The target is an anti-anti-sigma factor from Ilumatobacter.

Target sequence: MSPLGRIRERGDGTTVVDLDGDADLGALPTLHQLLTRAVDRATNVVLVDLDGLTVLDDAALGLVIGAAAAARRRGVELRLVCTEPRRRERLADTRLDQIVPVDDRTTH

Starting nanobody, numbered sequentially along the chain: QVQLVESGGGLVQPRGSLRLSCAASGFTSSIYLISWYRQAPGKEREMVSTIVFVDDLTNYSDSVKGRFTISRDNAKNTVYLHMNSLKPEDTAVYYCNAFVAGGSPWGQGTQVTVSS

Co-folded model of the target and the binder:
Amino acid sequence: MSPLGRIRERGDGTTVVDLDGDADLGALPTLHQLLTRAVDRATNVVLVDLDGLTVLDDAALGLVIGAAAAARRRGVELRLVCTEPRRRERLADTRLDQIVPVDDRTTH
Amino acid sequence: QVQLVESGGGLVQPRGSLRLSCAASGFTSSIYLISWYRQAPGKEREMVSTIVFVDDLTNYSDSVKGRFTISRDNAKNTVYLHMNSLKPEDTAVYYCNAFVAGGSPWGQGTQVTVSS
Repeated sequence: MSPLGRIRERGDGTTVVDLDGDADLGALPTLHQLLTRAVDRATNVVLVDLDGLTVLDDAALGLVIGAAAAARRRGVELRLVCTEPRRRERLADTRLDQIVPVDDRTTH
Repeated sequence: QVQLVESGGGLVQPRGSLRLSCAASGFTSSIYLISWYRQAPGKEREMVSTIVFVDDLTNYSDSVKGRFTISRDNAKNTVYLHMNSLKPEDTAVYYCNAFVAGGSPWGQGTQVTVSS
């Protein structure tokens, strides 16, 4: 069983959530905990890196929406990193990219 | 399952106002956000406005900012698009779309016509 992801800090006030494996129904409690911790720890930006995921269910995207809202309440910006073209198209189709900024790569 | 039904479209004079309604039914607790889209003849469907259900965050396309307002009435499971200062270029079929767990259902659309 692989861990879903890790939280790391950059020296510029950015907290990065590196996700790996399957963000499916079974992983939702773990994903929720990672996102909550990241939002609570961040001082400026939370980057949620989707590129390591093989599976990303709609319910996991729902948790991202909730985490983005929690970040906004703290004055912290939550952003996604997604370079895979099909997944970017899916984020556009679900309109999530209208609410949560999506970066092509960790450029900072 | 979530179903969406739009209403409130019609014929209106320039600078007039309309209120569109998007009534949601079914498993509405699964809705993460609702968006209004529009499609004018010969054009691609474009986003107009979005409301996020968890915190009522709103977003607007540049073409409608300051003229349109999205809101919702949670008790009625209804999202509204308040359209003011209407222009002929606002003429389109207006659709609502929901992002829910397991899908992105569309309504049937409601026609808005702003006379030129």

All structures and binding outcomes here are predictions, with no measured affinities behind them.

Problem: The starting nanobody is the baseline. What does F99->W in its CDR3 do?

Solution: Predicted affinity falls. F99 nestles against the target's D58, L61, I65 and T94, whereas the tryptophan design cannot be placed reliably. The larger ring may not fit this partly hydrophobic patch.

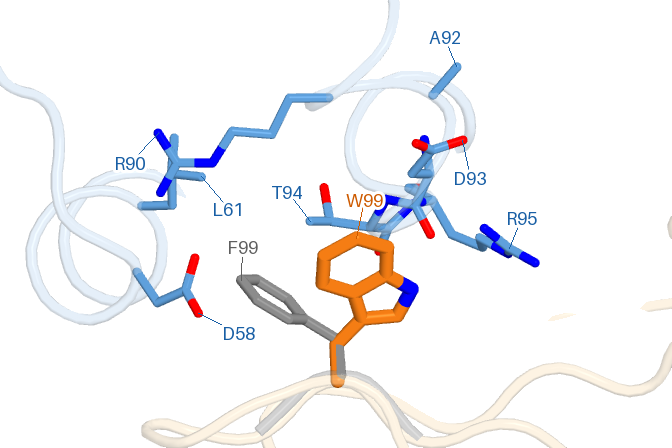
F99->W overlaid on the baseline pose near target D58, L61 and T94, with the old side chain gray, the new one orange and target residues blue. Each close-up shows one of several predicted models, with close polar atoms joined by dashes; the discussion ignores those that don't recur across predictions.

Problem: How does the binder fare with Y32->Q in CDR1 and A101->T in CDR3?

Solution: The pair is predicted to be deleterious. Y32 lies against target G62 and I65, while A101 only grazes D58. The new binding mode is uncertain. Glutamine may cover that nonpolar helix surface poorly, but the mutations' effects cannot be separated.

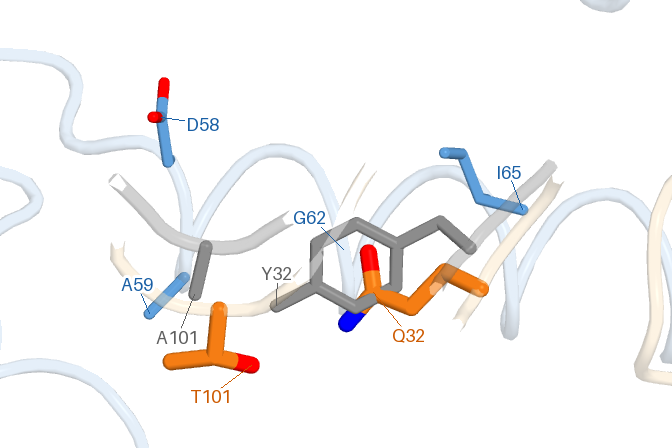
Y32->Q and A101->T with target D58, A59, G62 and I65.

Problem: What follows from S35->W in CDR1 together with F99->N?

Solution: This design comes out behind in the prediction. It puts a bulky ring where S35 brushes target R95, and a small polar group where F99 meets target L61 and I65. Crowding or lost hydrophobic contact could explain why no dependable pose emerges.

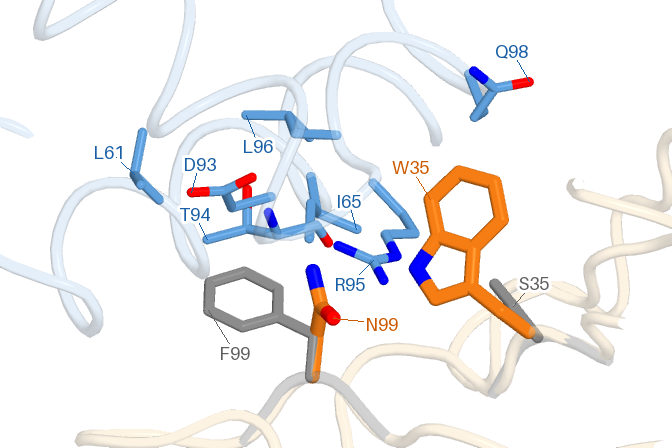
S35->W and F99->N overlaid on the baseline pose near target L61, I65 and R95.

Problem: What happens with G102->D and G103->F in CDR3?

Solution: The result is a predicted loss, with an unresolved pose. The G102 backbone hydrogen-bonds to target D58, which G103 touches lightly. A new aspartate might repel D58, and replacing either glycine could restrict the loop's shape.

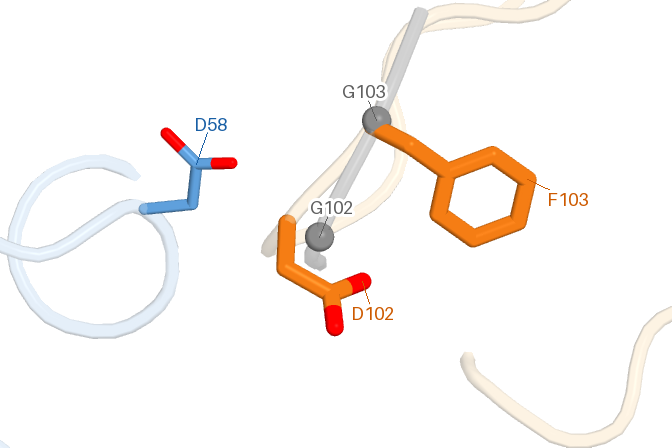
G102->D and G103->F overlaid on the baseline pose beside target D58.

Problem: How does V52->E in CDR2 affect the design?

Solution: Predicted affinity drops. V52 rests on target I99, and with glutamate the complex is not modelled convincingly. Burying a charge against isoleucine is probably costly.

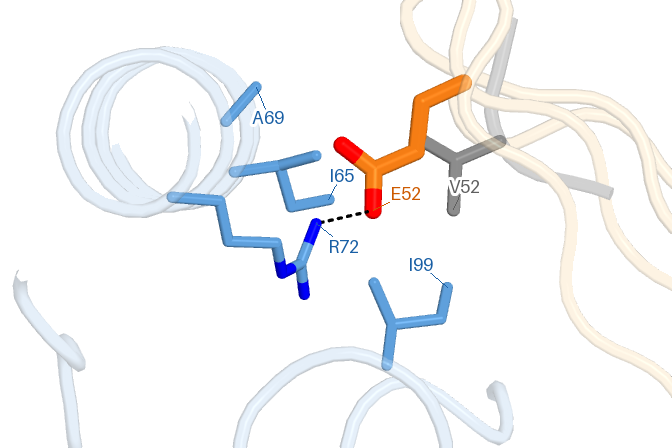
V52->E with target I65, A69, R72 and I99.

Problem: What is the effect of Y32->L and L33->E in CDR1?

Solution: Together they are predicted to be deleterious, and the binder's placement becomes unclear. Leucine removes the flat ring lying over target G62 and I65. Glutamate brings charge where L33 skims target I65, T94 and I99. Either could be responsible.

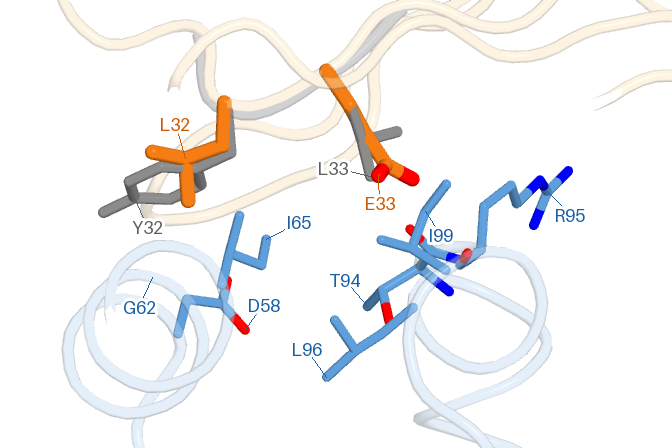
Y32->L and L33->E overlaid on the baseline pose near target G62, I65, T94 and I99.

Problem: How does V54->L in CDR2 compare with the baseline?

Solution: It comes out behind in the prediction. V54 makes only glancing contact with target I65 and A69, and leucine yields no trustworthy pose. Such light contacts do little to explain the result.

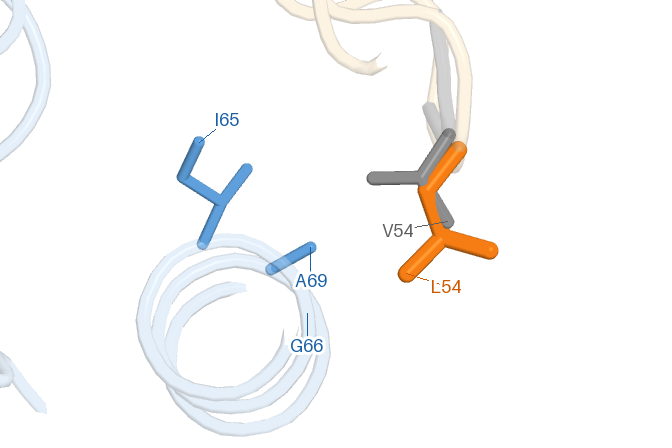
V54->L with target I65, G66 and A69.

Problem: What does N97->W in CDR3 do?

Solution: Predicted affinity falls, and the binding mode is uncertain. N97 has no persistent target contact in this baseline, so no lost interaction accounts for it. Tryptophan may simply need more room than there is.

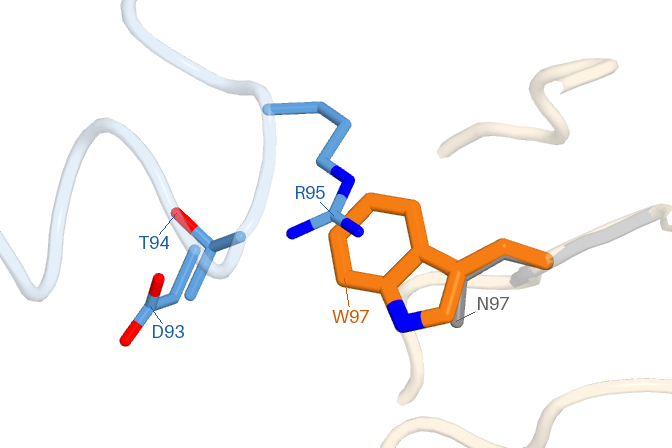
N97->W overlaid on the baseline pose near target D93, T94 and R95.

Problem: What comes of L57->Y in CDR2?

Solution: The mutation brings a large predicted gain. L57 touches target R72, and tyrosine keeps that contact while also reaching I99. Its ring plausibly suits both the flat face of an arginine and a nonpolar isoleucine. Y57 joins the baseline.

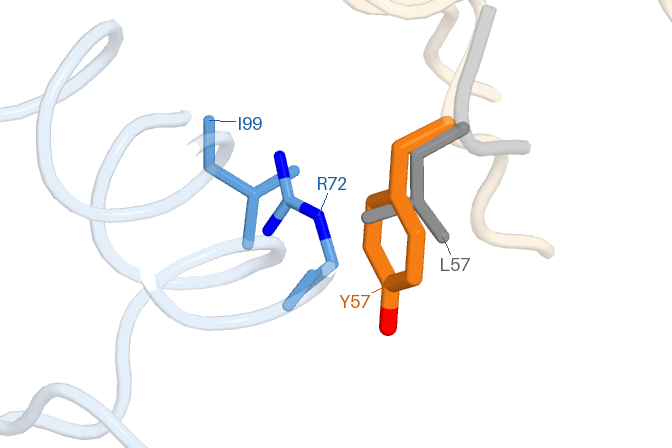
L57->Y with target R72 and I99.

Problem: How does the updated baseline respond to S35->I?

Solution: Predicted affinity falls sharply. S35 now sits against target R95, while the isoleucine design has no reliable placement. A branched, nonpolar side chain seems a poor neighbour for this charged residue.

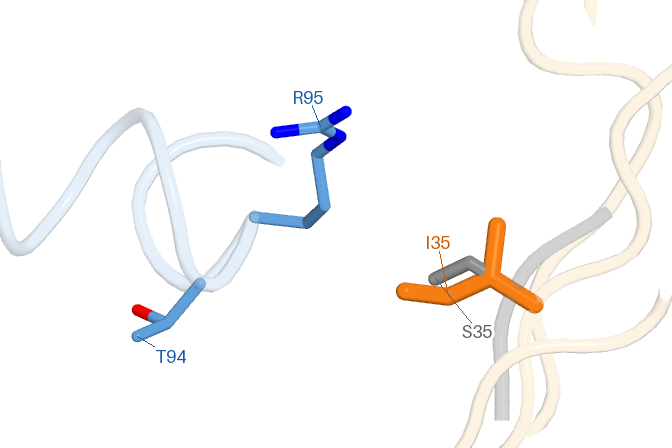
S35->I with target T94 and R95.

Problem: What do Y32->F in CDR1 and F53->M in CDR2 do together?

Solution: They are predicted to be beneficial. F32 covers target G62 and I65 as tyrosine does, suggesting that the hydroxyl is dispensable, and the binder's L33 settles against I65. Neither F53 nor M53 steadily touches the target. Neither mutation can be credited alone, and both enter the baseline.

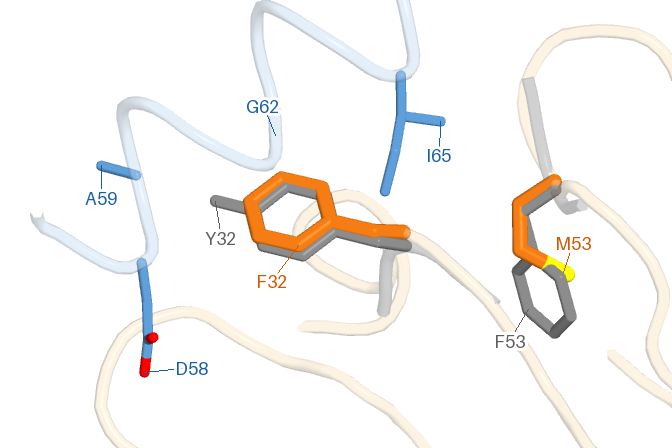
Y32->F and F53->M with target D58, A59, G62 and I65.

Problem: How does a design with S35->A and G102->Y fare?

Solution: It comes out far behind in the prediction, with its pose in doubt. Alanine removes the hydroxyl of S35, which lightly touches target R95. Tyrosine may distort the turn where the G102 backbone bonds to target D58. The share of each is unknown.

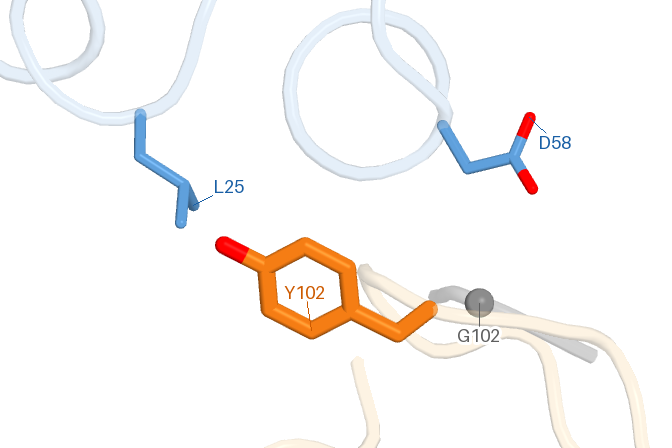
G102->Y with target L25 and D58.

Problem: What is the outcome of D55->L and Y57->W in CDR2?

Solution: There is a large predicted loss. D55 contacts target A69 and forms a salt bridge with R72, while Y57 lies against R72 and I99. The new design cannot be positioned with confidence. Leucine cannot form the salt bridge and tryptophan may be too large, so either could contribute.

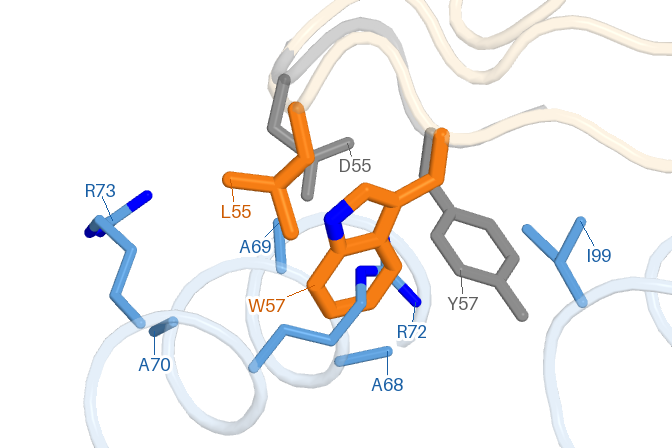
D55->L and Y57->W overlaid on the baseline pose near target A69, R72 and I99.

Problem: What does N59->S in CDR2 change?

Solution: Predicted affinity rises. Like N59, S59 hydrogen-bonds to target Q98, including its backbone, and it also fits snugly against that residue. Elsewhere, the binder's S35 gains a hydrogen bond to target R95, while L33 loses its close contact with target I65. The shorter side chain may let the surfaces settle together. S59 is carried forward.

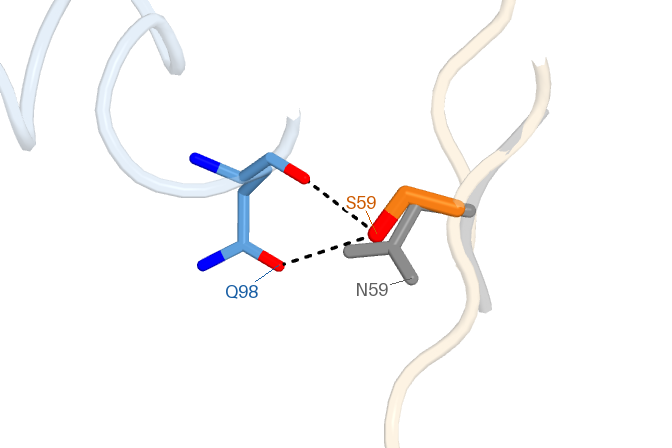
N59->S with target Q98.

Problem: What does N97->W do on the present baseline?

Solution: It is predicted to be strongly deleterious. N97 now hydrogen-bonds to target R95. Tryptophan presses against T94 and R95 without making that bond, and the binder's S35 loses both its hydrogen bond and its packing with R95. The ring apparently disrupts a polar arrangement worth more than the surface it adds.

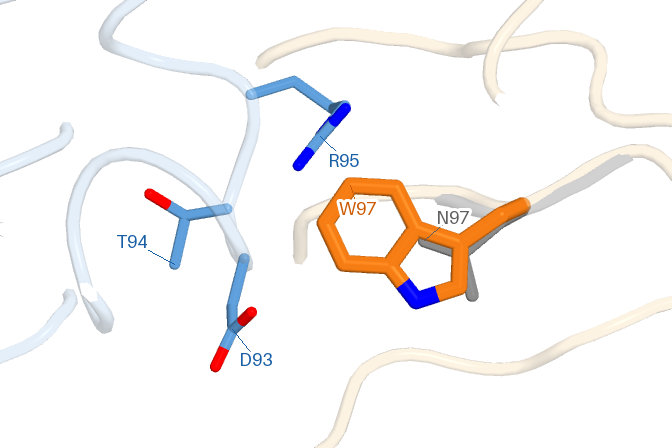
N97->W with target D93, T94 and R95.

Problem: What is the effect of S35->G?

Solution: Predicted affinity drops steeply. S35 touches and hydrogen-bonds to target R95, whereas glycine makes no lasting contact, and the binder's L33 also loses its hold on R95. Since both smaller and larger replacements fare poorly, the site seems to need serine's compact size and its hydroxyl.

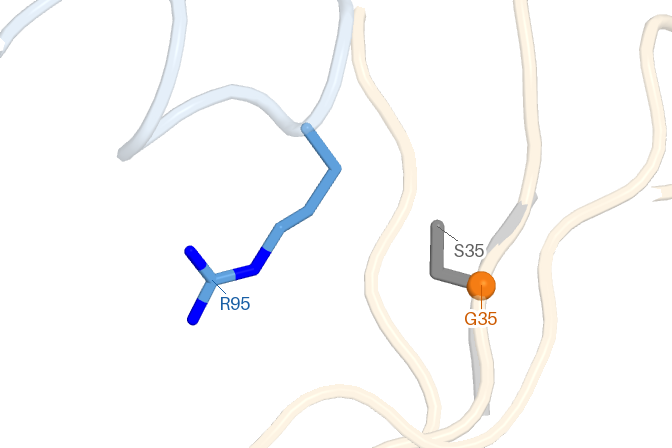
S35->G with target R95.

The best design carries Y32->F, F53->M, L57->Y and N59->S. It comes out far ahead of the start in the prediction, and its interface is modelled with confidence.

Final sequence: QVQLVESGGGLVQPRGSLRLSCAASGFTSSIFLISWYRQAPGKEREMVSTIVMVDDYTSYSDSVKGRFTISRDNAKNTVYLHMNSLKPEDTAVYYCNAFVAGGSPWGQGTQVTVSS

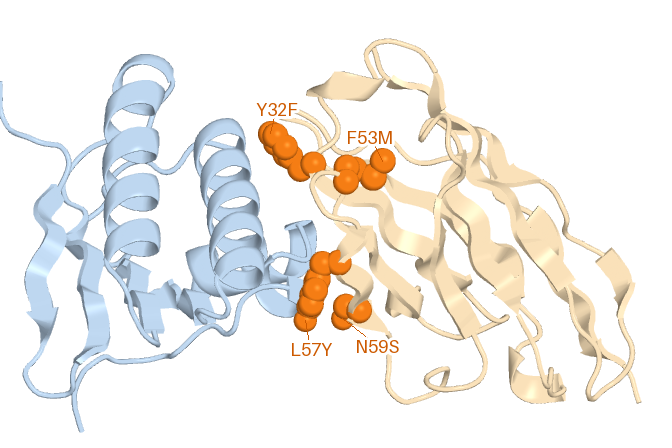
The final complex, with the target pale blue, the binder pale orange and side chains that differ from the start as orange spheres.

The predictions favor a binder that covers the target's nonpolar helix surfaces with well-sized rings. The binder's F32 lies over target G62 and I65, and its F99 meets target D58, L61, I65, T94 and L96. Target I99 takes the binder's V52 and Y57. Tyrosine at 57, which also contacts target R72, gives the largest single-mutation predicted gain.

The target's polar residues call for matching partners. R95, in a loop, takes hydrogen bonds from the binder's S35, N97 and framework Y37, with L33 alongside. R72 pairs with the binder's acidic D55. Q98 suits a small polar residue at binder position 59, supported by framework M47, and D58 bonds to the backbone of the binder's G102.

The predictions disfavor tryptophan at binder positions 97 and 99, glutamate at 52, leucine at 54, and every tested replacement of S35. Designs that replace G102 or D55, put a charge at 33 or remove the ring at 32 also fall behind in the prediction, although those mutations are tested only in combination.